# Tuning a helical minibinder against an HTH-type transcriptional regulator

The starting design was a 64-residue minibinder that laid both its helices against a largely helical surface of an HTH-type transcriptional regulator from Thermococcaceae. All structures and binding effects described here were computed, and none was measured.

Target sequence: MPVNARDKTKFIEIVERMLTRWGYGSTEARVYAVLLFHGEPMTISELAKETGLSRSSISIALSKLTREYFVTCKRRGRIKYFTAVPIFLEKFLKIPKDTLEREIKPLKSIVEKLMDEADEGRKRQLEDVKKELDVLECMLKKIIELEEKESECISSSRSS

Starting design: MKKFSEEEIRIVIKVYEEQDRRYDEAERERRRSGGSISSIILAIKARLYNMMGFLAILILSLSS

Folding the sequences together gives this model.
Amino acid sequence: MPVNARDKTKFIEIVERMLTRWGYGSTEARVYAVLLFHGEPMTISELAKETGLSRSSISIALSKLTREYFVTCKRRGRIKYFTAVPIFLEKFLKIPKDTLEREIKPLKSIVEKLMDEADEGRKRQLEDVKKELDVLECMLKKIIELEEKESECISSSRSS
Amino acid sequence: MKKFSEEEIRIVIKVYEEQDRRYDEAERERRRSGGSISSIILAIKARLYNMMGFLAILILSLSS
Repeated sequence: MPVNARDKTKFIEIVERMLTRWGYGSTEARVYAVLLFHGEPMTISELAKETGLSRSSISIALSKLTREYFVTCKRRGRIKYFTAVPIFLEKFLKIPKDTLEREIKPLKSIVEKLMDEADEGRKRQLEDVKKELDVLECMLKKIIELEEKESECISSSRSS
Repeated sequence: MKKFSEEEIRIVIKVYEEQDRRYDEAERERRRSGGSISSIILAIKARLYNMMGFLAILILSLSS
């Protein structure tokens, strides 16, 4: 049974929102979300029909998505077909690594210095902040560890 | 590529709606905080919630 229209719309909106929050424009986000939902290769004409966007806007969006490894392009004759790449481990893992090294670690250092100089009331507040940073650090480290676990499972059961 | 099943679509929706709610709350609170350490932590939280929503898509893609 195909996915109902309400769930289709909601899935597309969610993926759009995820990419918009990640810094992509609305056109790129919508084109990617439709491709991801569809799961099979699509042409620009099919995307225009599905999204109501102009062919030129879609072509520009696809160029950017392809350059960023969100989409692949293959030709069948003179026609280009585009497919979403649901796995972009390089980009996915770079963000948590950068967040850990460039934000979490320096913030923990600052909070620890402030705690050394703080009175008891402020010290308690800073301890809560440090606890939140520790939880975030733990979560980020676990996301990063996905790459190590994937390496341990190098067997043929991994596609590629 | 992989076409998600009806059940997989619903899983993504359910997981993401919770993270989306947390994202919006963190962003609303961040805008009120005015650039303090709390503001930076809230921005990191919002980013993490967005990443965790996307993680569901990644895991389902790998499970095929």

Binder F4, in the N-terminal loop, joined I9 and V12 of helix 1 around target F11. Further along that helix, acidic side chains met target K10, R17 and R21. Helix 2 offered a mostly hydrophobic face, with binder K45 and R47 forming salt bridges to target E132 and E103, respectively.

## 1. D24I+K45H

D24I+K45H left predicted binding about the same, so the start remained the working design. In helix 1, isoleucine gave up the aspartate's salt bridge to target R21. In helix 2, histidine replaced the salt bridge to target E132 with a hydrogen bond and still lay against target L136. Neither bridge appeared essential.

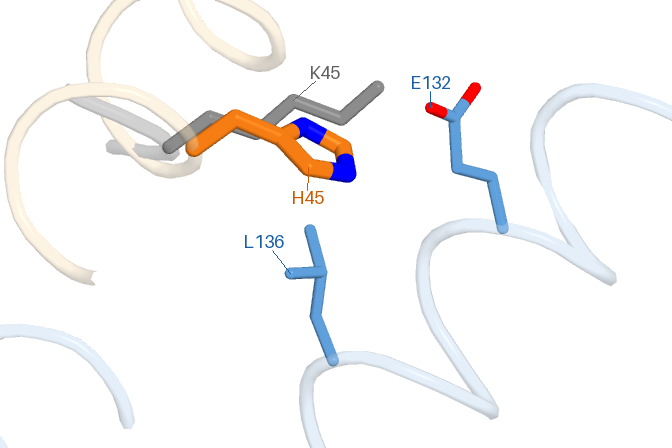
K45H beside target E132 and L136, with the old side chain gray, the new one orange and target residues blue. Dashes in these pictures mark polar contacts in a single prediction; the text follows the consensus of the predictions, so the two can differ.

## 2. Y23N+I41L

Y23N+I41L was predicted to impair binding severely. Binder Y23 had rested against target R21, and binder I41 against target V129 and L133. The variant could not be placed reliably, so losing the aromatic ring and altering the aliphatic branching both remained possible causes.

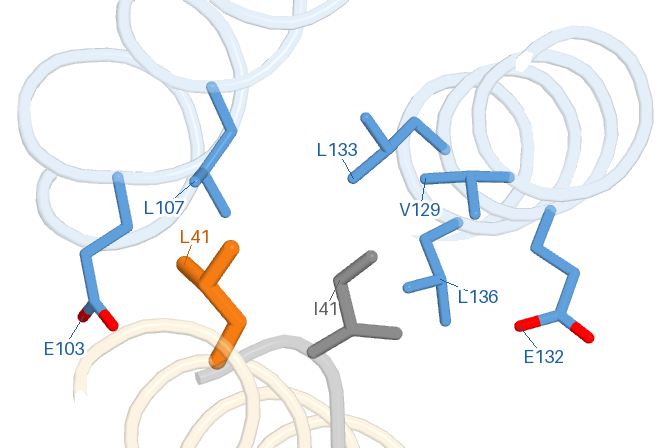
I41L, with the variant laid onto the earlier design's pose, near target V129, L133 and L136.

## 3. E6G+I9S

With E6G+I9S, both in helix 1, predicted binding was greatly impaired. Binder E6 had only grazed the target, but I9 had nestled among target V3, D7, F11 and F37. No dependable pose emerged. Small, polar serine probably suited that largely hydrophobic patch poorly, and glycine may also have loosened the helix.

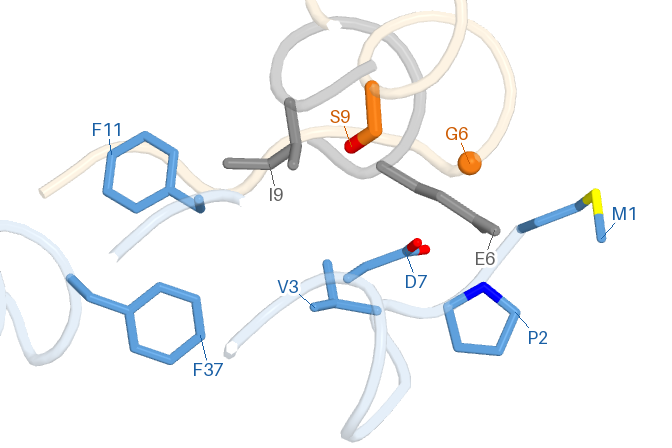
I9S and E6G with target V3, D7, F11 and F37.

## 4. D20Y+Y23W

D20Y+Y23W was predicted to impair binding. Tyrosine removed the charge that had paired with target R17 and R21, while tryptophan enlarged the ring beside target R21. Crowding was plausible, but the modelled placement was too uncertain to tell.

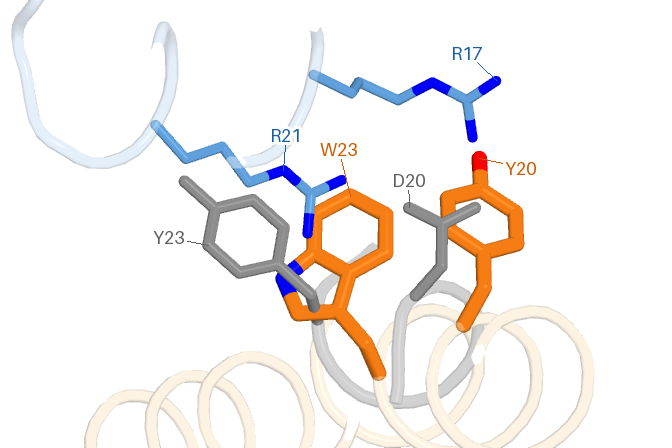
D20Y and Y23W next to target R17 and R21.

## 5. N50E+L58I

N50E+L58I, both in helix 2, was predicted to improve binding greatly and became the working design. Binder N50 had hydrogen-bonded to the backbone of target M18; glutamate instead formed a salt bridge with target R21, a natural match for this basic patch. Binder D20 lost its own bridge to that arginine.

Isoleucine at 58 kept contact with target F92 but let go of target I87 and L89. Elsewhere, binder L48 reached target L140, and binder F54 gained target I14 and R17. The new charge pair was an attractive explanation, though neither mutation was tested alone.

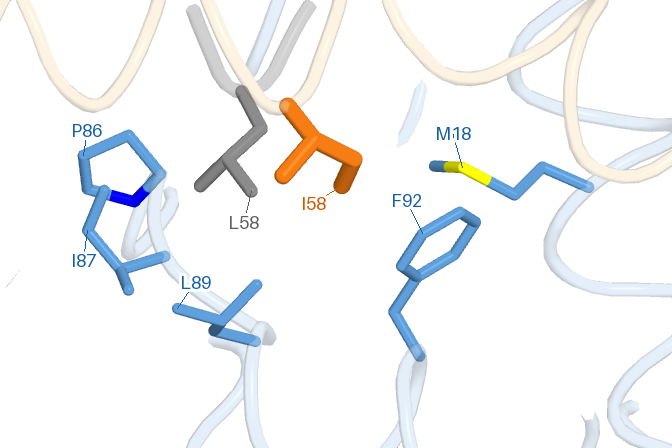
L58I among target I87, L89 and F92.

## 6. Y16F+F54I

For Y16F+F54I, the prediction was sharply impaired binding. Both original rings had lain against target I14 and R17, with binder Y16 also hydrogen-bonding to that arginine and binder F54 extending to target M18 and R21. Losing the hydroxyl or the broad ring could have mattered, but there was no trustworthy pose to inspect.

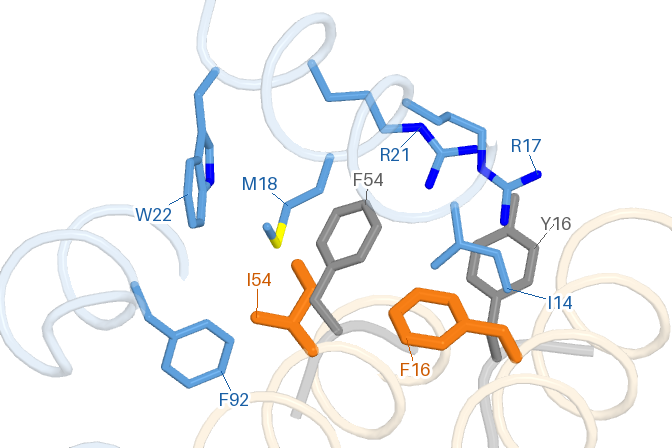
F54I and Y16F with target I14, R17, M18 and R21.

## 7. M1Q+M51L

M1Q+M51L made little difference to predicted binding and was not kept. Glutamine at the binder's N-terminus left target P86 and hydrogen-bonded to the backbone of target G39. Leucine at 51 met target F92, I95 and P96 just as methionine had, suggesting that either hydrophobic side chain could serve.

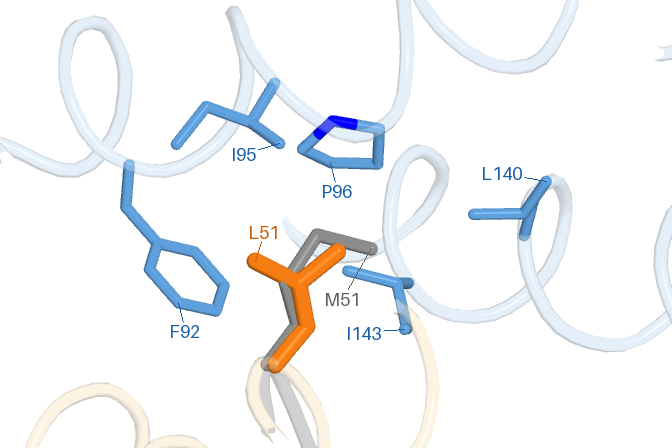
M51L against target F92, I95 and P96.

## 8. E6I+I37L

Predicted binding held roughly steady with E6I+I37L, leaving the working design unchanged. Both positions had been at the fringe of the interface. Binder I6 now lay against target M1, P2 and V3, and binder L37 against target V129, but the added packing brought no evident benefit.

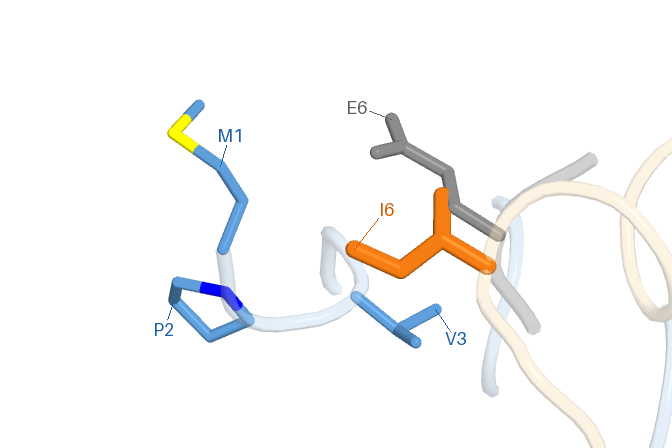
E6I beside target M1, P2 and V3.

## 9. K3T+I58M

K3T+I58M was predicted to impair binding. Threonine largely withdrew from target G39, which the loop lysine had touched. Methionine at 58 kept target F92 and added target I87 and L89. Its wider reach did not yield a better design, and the contacts did not clearly explain the decline.

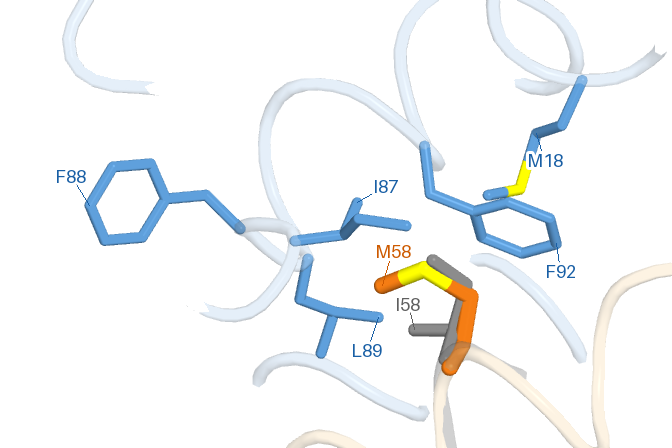
I58M near target I87, L89 and F92.

## 10. E50N+M52L

E50N+M52L substantially impaired predicted binding. Restoring asparagine exchanged the salt bridge to target R21 for the old backbone hydrogen bond to target M18, while binder residue 52 shifted from target M139 to I143. Since binder I58 was still present, this strengthened the case for glutamate at 50, although M52L could have contributed.

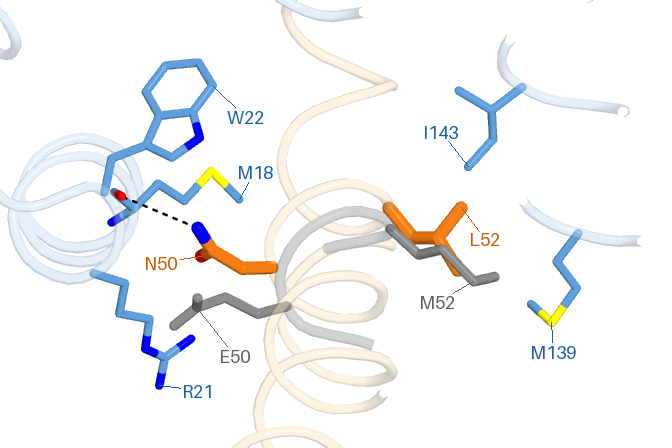
E50N and M52L with target M18, R21, M139 and I143.

## 11. K2R+E6A

K2R+E6A was predicted to improve binding, and both mutations entered the working design. Arginine, like lysine, only brushed target G39. Alanine settled against target V3, where glutamate had made little contact. A small, helix-favoring residue may have suited this edge, but the modest contact changes did not establish which mutation helped.

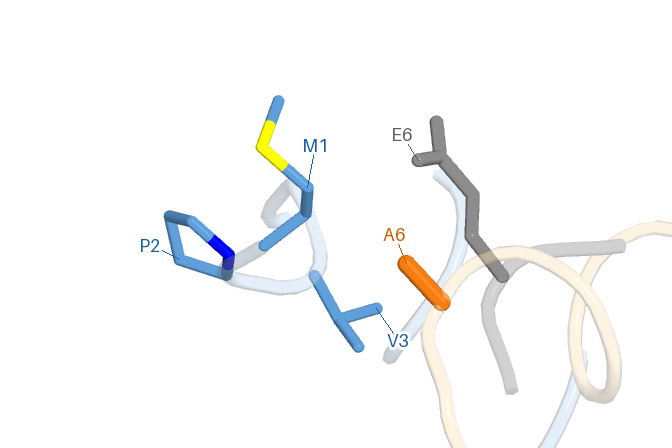
E6A alongside target M1, P2 and V3.

## 12. R47E+I57L

With R47E+I57L, binding was predicted to be impaired. Binder R47 had touched target I95, hydrogen-bonded to target T99 and paired with target E103. Glutamate lost these interactions and brought like charges together. That probably outweighed any gain at binder 57, where leucine exchanged target I14 for F11, V15, M18 and I87.

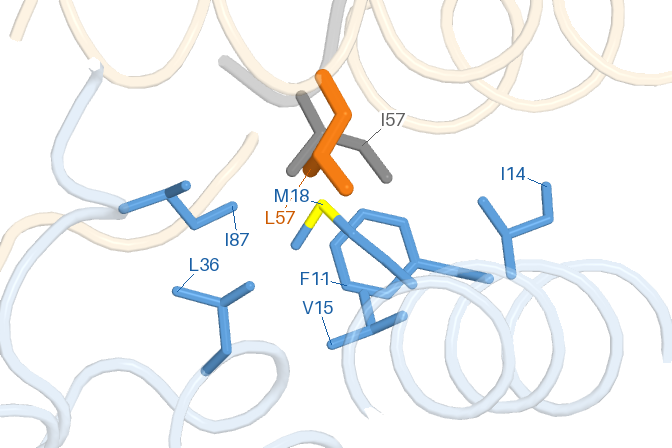
I57L among target F11, I14, V15, M18 and I87.

## 13. F4Y+E50W

F4Y+E50W was predicted to impair binding heavily. Tyrosine kept target L36 but lost target F11. Tryptophan spread across target M18, R21, W22, F92 and I95 and hydrogen-bonded to the backbone of target M18, yet could not form a salt bridge. Bulk seemed a poor substitute for charge, though the loop mutation may have shared the blame.

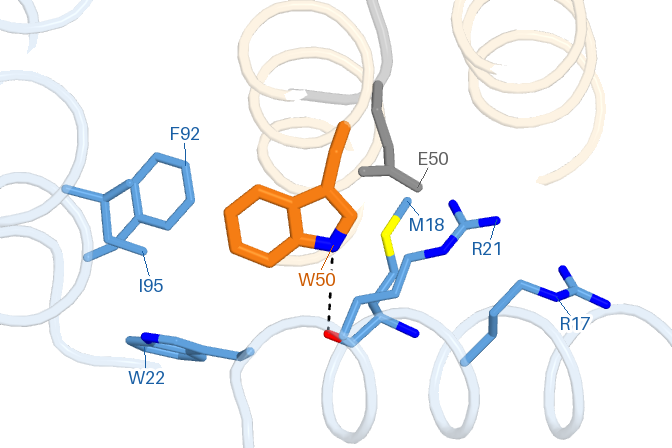
E50W with target M18, R21, W22, F92 and I95.

## 14. I37V+I44W

I37V+I44W brought a large predicted impairment of binding. Valine made contact with target V129. At binder 44, isoleucine had sat against target I104 and L136; tryptophan instead met target T99, E103 and I104. Binder R47 lost its hydrogen bond to target T99, suggesting that the large ring disturbed its neighbor.

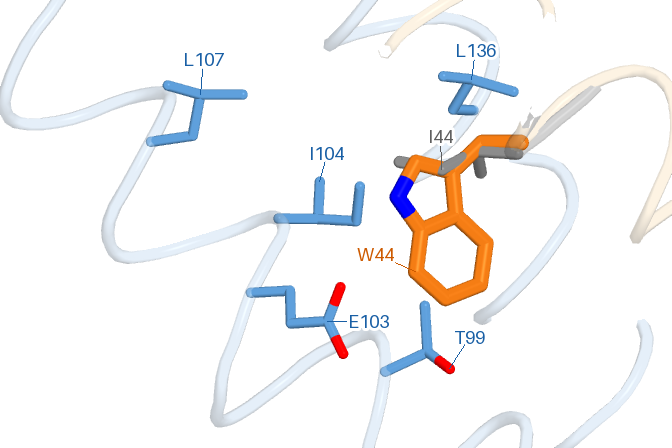
I44W near target T99, E103, I104 and L136.

## 15. L55Y+I58R

L55Y+I58R was predicted to impair binding strongly. Tyrosine retained target F92 and reached target L146 and E147. Arginine left target W22 and F92 for salt bridges with target E147 and E150, while binder F54 and I57 lost target I14. The new charge pairs apparently could not repay the disrupted hydrophobic packing.

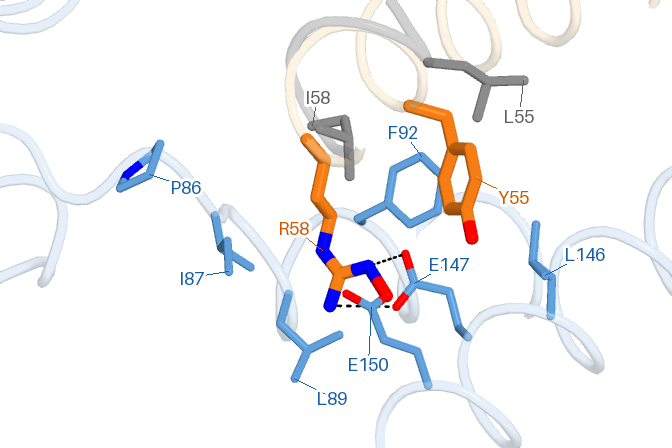
I58R and L55Y with target F92, L146, E147 and E150.

## 16. D20M+S61A

D20M+S61A improved predicted binding and was carried into the working design. Binder D20 had by now only skimmed target R17, and methionine did the same. Alanine gave up serine's packing and backbone hydrogen bond with target I87. The contacts did not explain the gain, though both new residues generally favor helices more than those they replaced.

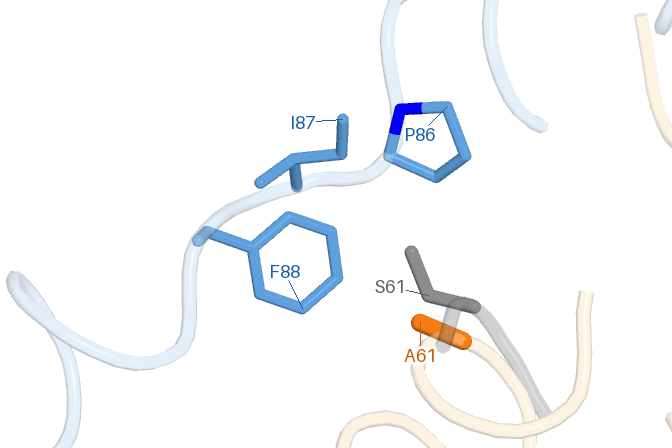
S61A beside target P86, I87 and F88.

## 17. I13V+R47K

I13V+R47K had essentially no effect on predicted binding and was not adopted. Valine kept target K10 but lost target D7. Lysine dropped the hydrogen bond to target T99 while preserving the packing with target I95 and the salt bridge to target E103. Positive charge at 47 therefore seemed more important than arginine itself.

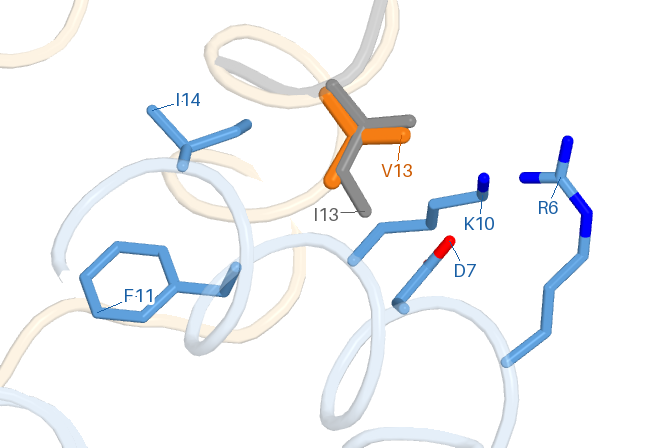
I13V near target D7, K10 and I14.

## The final design and what this target favors

The best design came from variant 16 and carried K2R+E6A+D20M+N50E+L58I+S61A. It was predicted to bind far better than the start, with a confidently modelled interface.

Final design: MRKFSAEEIRIVIKVYEEQMRRYDEAERERRRSGGSISSIILAIKARLYEMMGFLAIIILALSS

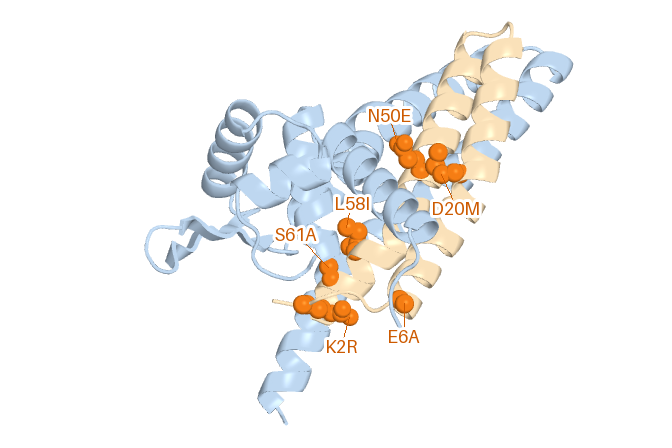
The whole final complex, with the target pale blue, the binder pale orange and side chains that differ from the start as orange spheres.

The predictions favored a hydrophobic face with well-placed complementary charges. Binder F4, I9 and V12 covered target F11, while the rings of binder Y16 and F54 lay over target I14 and R17. Aliphatic binder I41, I44 and L48 followed the target helix from V129 to L140, and binder M51, L55 and I58 covered target F92, I95 and P96. The favored charges were glutamate at binder 50, which finally paired with both target R17 and R21, and arginine or lysine at binder 47 opposite target E103. Alanine suited the peripheral binder positions 6 and 61.

Because mutations came in pairs, the lessons for single positions remained inferences. The predictions argued against a small polar residue at binder 9, losing the ring at 54, tryptophan at 44, removing the charge at 50 or reversing it at 47, and methionine or arginine at 58. Extra contacts alone were a poor guide to predicted binding, especially when they displaced a matched charge or existing hydrophobic packing.